Substitutions in a nanobody against TrbC

The target was the type-F conjugative transfer system pilin assembly protein TrbC: MKKLFLAILISLSTSFSYADNETESLNMEQNKNELAYFLSSSIPEKTLASLIKAAENQGVPVYFNGLIDDSVDKTAKYMLYLVQKYKIQGVEIDPNRFEYYGVKAVPALVKRCGEAFDIIYGSGSILQSLSIIDSEGDCRYEK

The starting nanobody, numbered sequentially along its chain: QVQLQESGGGLVQAGGSLRLSCAASGNISSTYYMGWYRQAPGKEREFVAAIASSGSAEYADSVKGRFTISRDNAKNTVYLQMNSLKPEDTAVYYCASGLVGYWGQGTQVTVSS

Co-folded model of the target and the binder:
């Protein structure tokens, strides 16, 4: 009895570890609830680092649309510099999320709740933006 | 949070080869770019190679023609084939999600002359 349950639990744990890795944007179809913070290297360095750090403190992933001058090398060097100088963990690059949410400007905060999402533009804090979404947005019931 | 686990490091003589692997698991928010960075003792971490989900790859000048990055999107695994290794390639090699998103623990590569 215990041996069978243990084997099932091990198999389920292994399957769970791999189930989230199949699509190029796993959160678009499989996990319909997310927070996402959209930034750009065009934001001045000090402000950019402050915004990334704020998102990190709230556990919100940060996304860039693309590369600096279409150069991986330039982008990597700049991001390494920011990580070292400001002690941030860095960002992801995901043009598919920008397109899916129709992000027109940065900074932008998105809260997705199932088939719907709210987007707020501007330099207000993540907590202020979430407070507005939670009182006025379509996602106000996903607390 | 994404979890990254590097493997394949070791000791090799100059001119030799190693193949590094990096498996990504956990809360994967994006794997559009995956890459390799390295850090030698007393030096800053530097870019080595990156690969997009499309398979498009870019390399630091110091490794072009010697290193090849590849990925298996079904396994969320990225590989670094390192050929014609030089003592200057000695470093801890780190896998990253994004270009500088999240880091693995690193795997030591030592190239003896």
């Amino acid at each position: 009895m215990k041996k069978l349950f243990l084997a099932i639990l091990i198999s389920l744990s292994t399957s769970f570890s791999y189930a989230d890795n199949e699509t190029e944007s796993l959160n678009m179809e499989q996990n319909k609830n997310e927070l996402a913070y959209f930034l750009s290297s065009s934001i001045p360095e000090k402000t950019l680092a402050s915004l990334i750090k704020a998102a990190e403190n709230q556990g919100v992933p940060v996304y860039f649309n693309g590369l600096i001058d279409d150069s991986v090398d330039k982008t990597a060097k700049y991001m390494l510099y920011l990580v070292q100088k400001y002690k941030i963990q860095g960002v992801e690059i995901d043009p598919n999320r920008f397109e899916y949410y129709g992000v027109k400007a940065v900074p932008a905060l998105v809260k997705r709740c199932g088939e719907a999402f709210d987007i707020i533009y501007g330099s207000g804090s993540i907590l202020q933006s979430l407070s507005i979404i939670d009182s006025e947005g379509d996602c106000r019931y996903e607390k | 949070q994404v979890q990254l686990q590097e493997s394949g490091g070791g000791l090799v003589q100059a001119g030799g080869s190693l193949r590094l692997s990096c498996a990504a698991s956990g809360n994967i928010s994006s794997t559009y770019y995956m890459g390799w960075y390295r850090q030698a003792p007393g030096k800053e971490r530097e870019f080595v190679a990156a690969i997009a989900s499309s398979g498009s790859a870019e390399y630091a000048d110091s490794v072009k023609g010697r290193f090849t990055i590849s990925r298996d999107n079904a396994k969320n695994t990225v590989y670094l084939q390192m050929n014609s290794l030089k003592p200057e390639d000695t470093a801890v090699y780190y896998c990253a999600s994004g270009l500088v998103g999240y880091w693995g623990q690193g795997t030591q590569v030592t190239v003896s002359s």

All structures and binding outcomes here are computer predictions, not measurements.

The first mutant combined A50D in CDR2 with L99F in CDR3 and was predicted to be beneficial. Binder Leu99 had rested against target Val72, Thr75 and Ile93. The larger Phe99 also reached Leu67, Ala76 and Met79, and formed a backbone hydrogen bond with Val91. Asp50 sat closer to target Val72 than alanine had. Fuller coverage of this greasy surface may explain the gain, though neither substitution was isolated. This became the current lead.

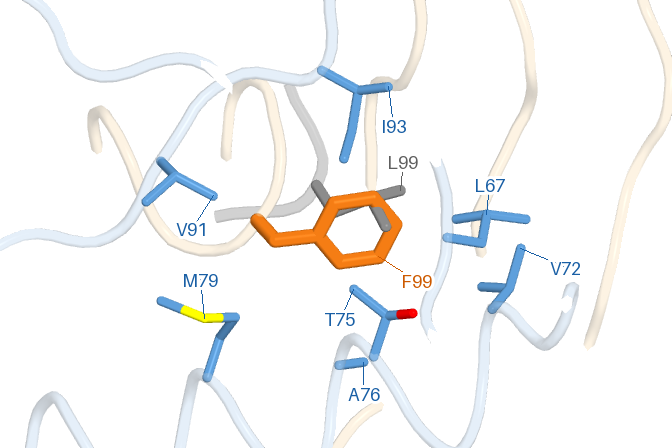
L99F among target Leu67, Val72, Met79 and Ile93, with the old side chain gray, the new one orange and target residues blue. Each close-up shows one of several predicted models, with close polar atoms joined by dashes; only those that persist from model to model count as bonds in the text.

G101A, in CDR3, was favored by the calculation and carried forward. Glycine had offered a backbone hydrogen bond to target Gln89, whereas alanine lay against Gly90 and Glu92. Its methyl group probably added packing and may have stiffened the loop.

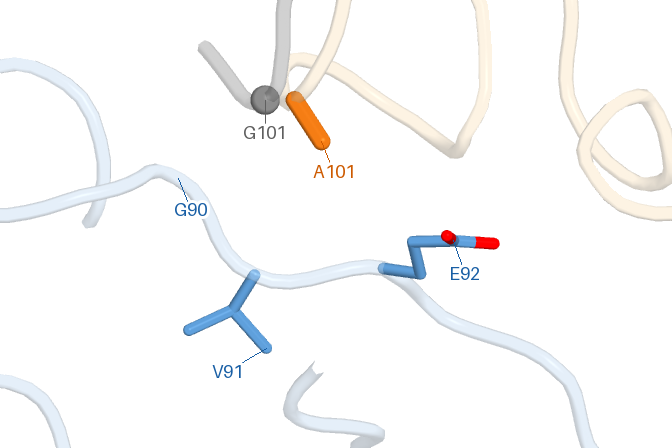
G101A beside target Gly90, Val91 and Glu92.

Reverting with D50A and F99L was expected to hurt badly. Ala50 still touched target Val72, but Leu99 gave up Leu67 and Ala76. The contacts pointed toward position 99, although both residues changed together. The lead kept Asp50 and Phe99.

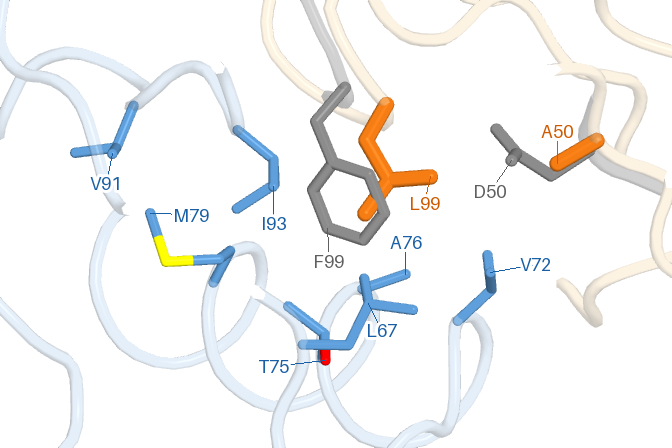
F99L and D50A, with target Leu67, Val72, Ala76 and Ile93.

E58D, in CDR2, was predicted to be neutral and was not adopted. The shorter side chain stayed against target Val72 but lost the hydrogen bond to its backbone, suggesting that this bond contributed little.

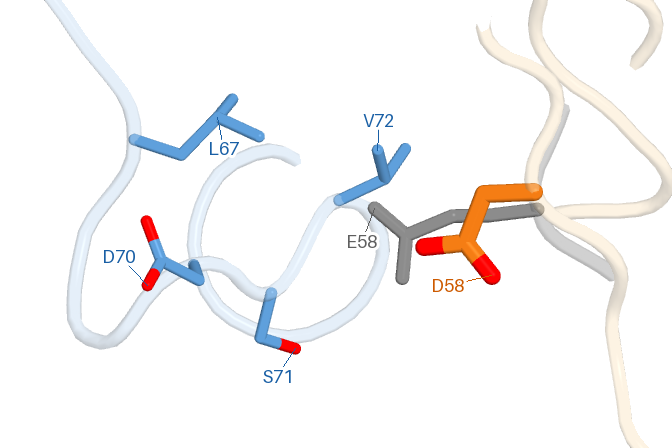
E58D near target Asp70, Ser71 and Val72.

A mutant with S30G and Y32K, both in CDR1, was less likely to bind, by the model, and was dropped. Glycine removed the hydroxyl that had hydrogen-bonded to target Glu92. Lys32 kept the tyrosine's contact with target Pro95 but not with Asn96. Either loss, or a floppier loop, could have been responsible.

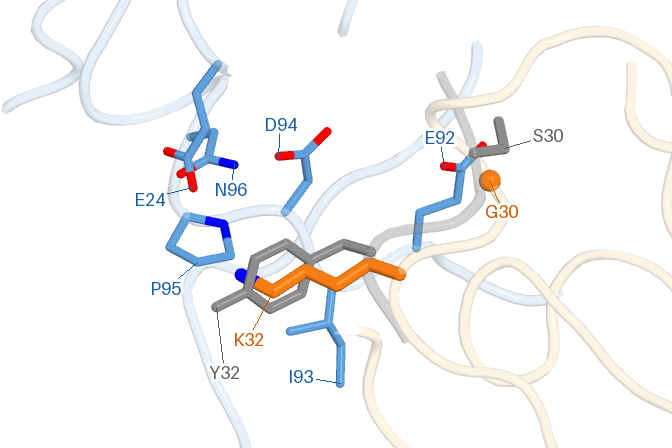
Y32K and S30G, with target Glu92, Pro95 and Asn96.

Y32N alone made no real difference to the prediction, so the lead kept its tyrosine. Packing against target Pro95 and Asn96 gave way to a hydrogen bond with Asp94. A small polar residue could apparently stand in for the ring here.

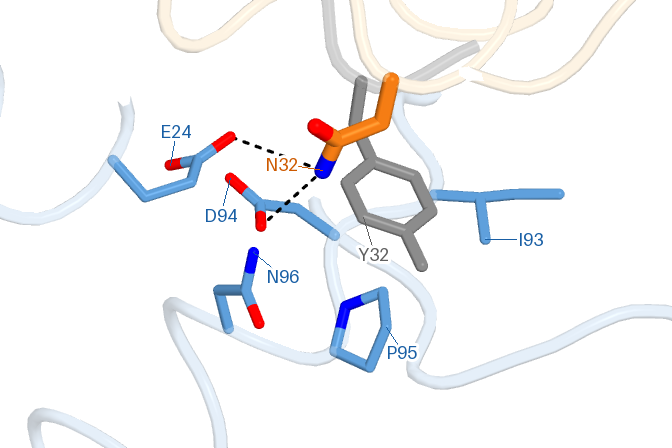
Y32N near target Asp94, Pro95 and Asn96.

The calculation strongly disfavored D50W with F99Y, and the pair was discarded. No reliable binding arrangement emerged, so the new contacts were unknown. Tryptophan might have crowded target Val72, or the tyrosine hydroxyl might have been buried without a partner in the nonpolar site that held Phe99.

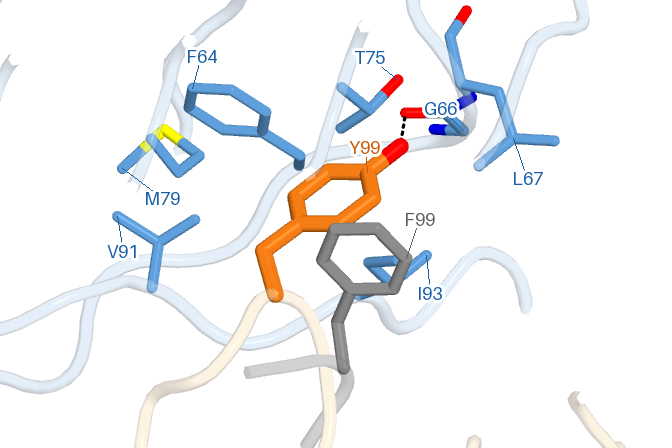
F99Y with target Phe64, Leu67, Met79 and Ile93.

Y32N together with S97K in CDR3 was expected to help, and this mutant became the current lead. Binder Ser97 had lacked a stable contact, whereas Lys97 lay along target Glu92 and formed a salt bridge with it. The nanobody shifted: Asn32 hydrogen-bonded to the backbone of target Ile93, and Phe99 and Val100 made backbone bonds with target Val91 and Gly90. Since Y32N alone had been neutral, the lysine probably drove the gain, possibly in concert with the asparagine.

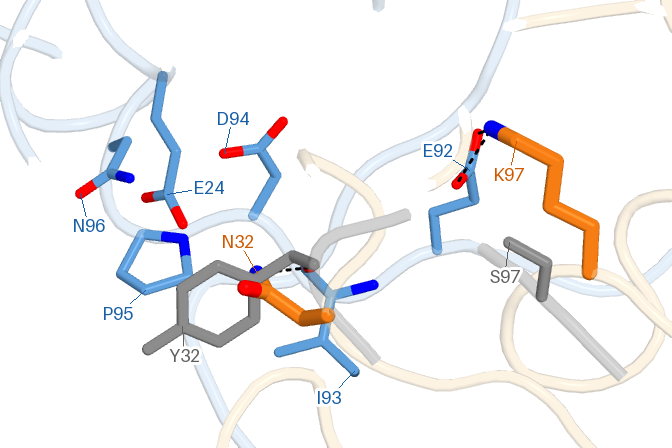
Y32N and S97K, with target Glu92, Ile93 and Asp94.

A101W with Y102D, both in CDR3, was predicted to be deleterious and was set aside. Ala101 had touched target Val91, while Trp101 lay against Met79, Leu80 and Val83 and bonded to Gln89 through its backbone. However, binder Val100 lost its backbone bond to target Gly90, and Asp102 found no lasting partner where tyrosine had grazed the surface. The bulk may have displaced the loop, or nearby target Glu92 may have repelled the aspartate.

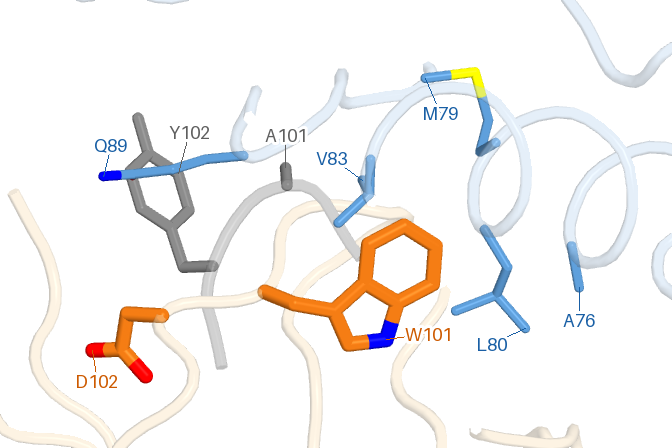
A101W and Y102D near target Met79, Leu80, Val83 and Gln89, with the old binder laid onto the new pose.

Y33R in CDR1, paired with F99E, left the nanobody far less likely to bind, by the model, and was rejected. Both original rings had packed against target Leu67 and Ile93. The mutant could not be placed with confidence, plausibly because charged groups are costly to bury against such hydrocarbon side chains.

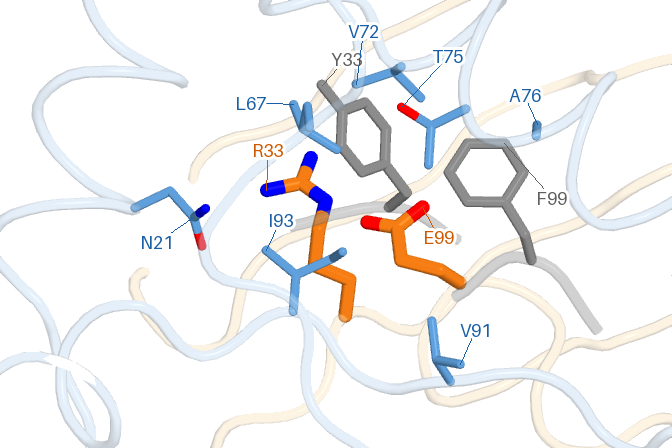
F99E and Y33R, with target Leu67, Val72 and Ile93.

Y33L with F99V was also strongly disfavored by the calculation, leaving the lead unchanged. Both replacements still touched target Ile93, but neither reached Leu67, and Val99 also lost Val72. Being hydrophobic was apparently not enough when both side chains shrank.

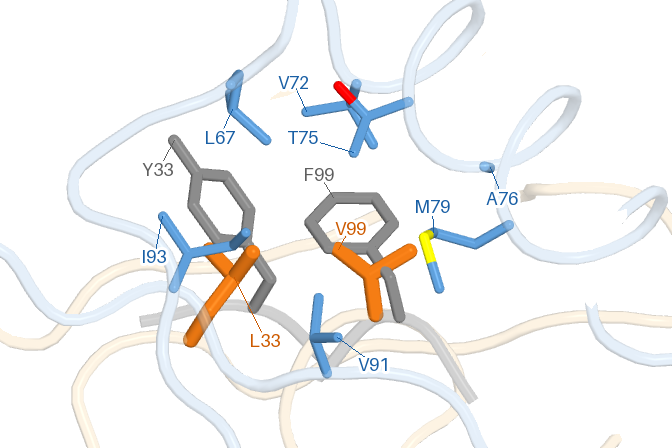
F99V and Y33L, with target Leu67, Val72 and Ile93.

The CDR3 pair F99M and V100M was predicted to be neutral and was not retained. Met99 lost target Leu67 and Val72, while Met100 added packing on Ala76, Met79 and Leu80, and both backbone bonds survived. Met99 touched the same residues as Val99 had, so its contacts alone did not explain the milder outcome. Compensation by Met100, or the intact binder Tyr33, might have.

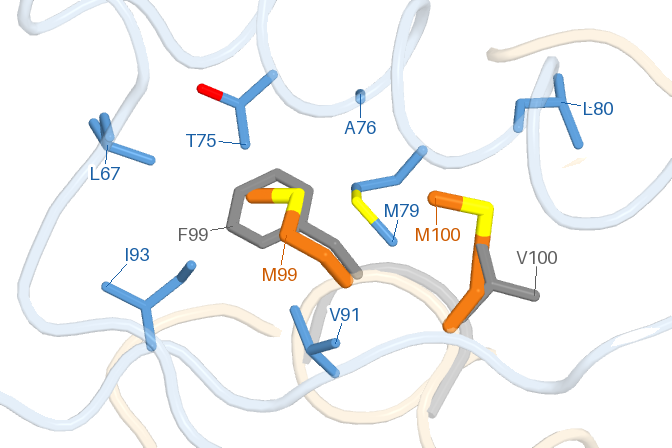
F99M and V100M, with target Leu67, Ala76, Met79 and Leu80.

S30L with F99P was expected to hurt severely and was abandoned. No dependable complex was modelled. Binder Ser30 had no persistent contact in the lead, making proline the likelier culprit: it removes the aromatic ring, constrains the loop and lacks the amide hydrogen that backbone pairing with target Val91 might need.

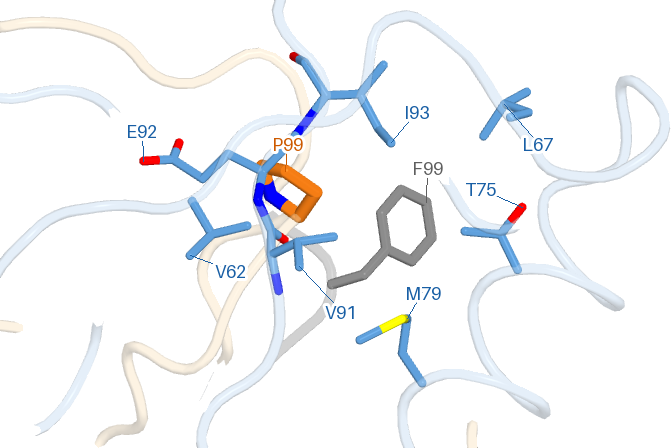
F99P near target Leu67, Met79, Val91 and Ile93, with the mutant laid onto the earlier design's pose.

The calculation neither favored nor disfavored K97H with V100W, and the lead stood. His97 replaced the salt bridge to target Glu92 with a hydrogen bond. Trp100 reached target Val83 while preserving the backbone bond to Gly90. Each substitution may have been tolerated, or a gain may have offset a loss.

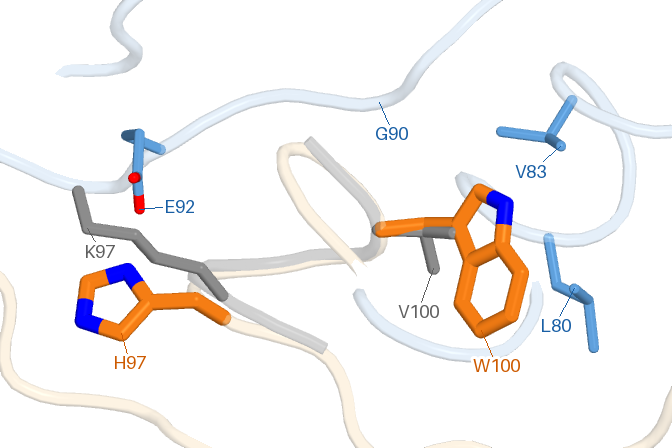
V100W and K97H, with target Val83, Gly90 and Glu92.

S30R was expected neither to help nor to hurt, and serine was kept. The long arginine reached target Ser25, where the original residue had no stable partner, but this peripheral contact seemed to add little.

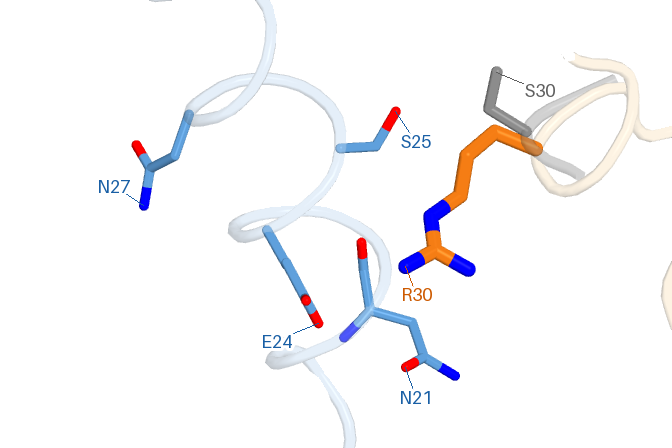
S30R near target Glu24, Ser25 and Asn27.

E58V was about as likely to bind as the current lead, by the model, and was not taken up. Valine touched target Val72 just as glutamate had. Together with E58D, this suggested that neither length nor negative charge mattered much at position 58.

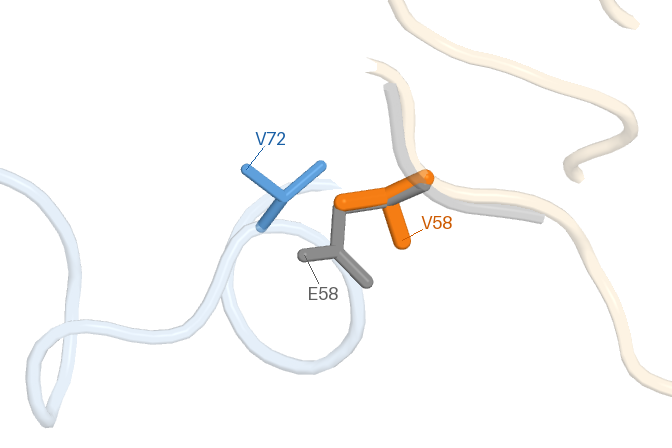
E58V beside target Val72.

The best design carried Y32N, A50D, S97K, L99F and G101A. It was predicted to be far more likely to bind than the start, with a confidently modelled interface.

Its sequence was: QVQLQESGGGLVQAGGSLRLSCAASGNISSTNYMGWYRQAPGKEREFVADIASSGSAEYADSVKGRFTISRDNAKNTVYLQMNSLKPEDTAVYYCAKGFVAYWGQGTQVTVSS

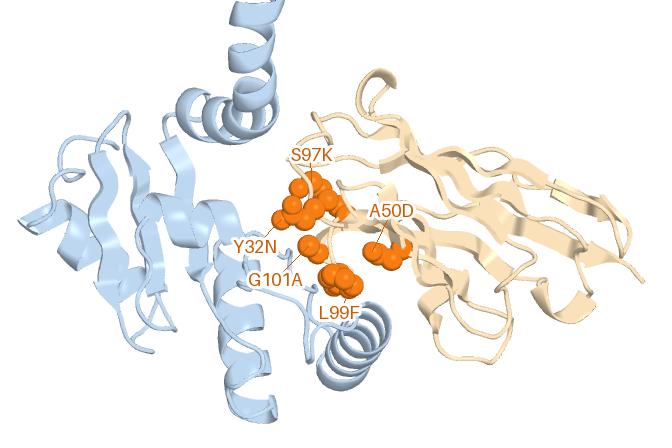
The whole final complex, with the target pale blue, the binder pale orange and side chains differing from the start as orange spheres.

Overall, the predictions favored broad hydrophobic coverage of target Leu67, Val72, Thr75, Ala76, Met79 and Ile93. Binder Phe99 supplied it, with Tyr33 alongside, and methionine at 99 was tolerated together with Met100. Framework Tyr37 and Phe47 covered the target helix at Val72, Ala76 and Leu80, and Asp50 also touched Val72, although none was tested alone. The calculations further favored backbone pairing of binder positions 99 and 100 with target Val91 and Gly90, alanine over glycine at 101, and a partner for target Glu92 at 97, where lysine served and histidine was tolerated together with Trp100.

Binder positions 58 and 100 accepted varied side chains, while 30 accepted arginine and 32 asparagine. The combinations to avoid, by the model, were those that shrank or charged both 33 and 99, placed leucine, tyrosine or proline at 99 alongside changes at 50 or 30, paired Gly30 with Lys32, or paired Trp101 with Asp102.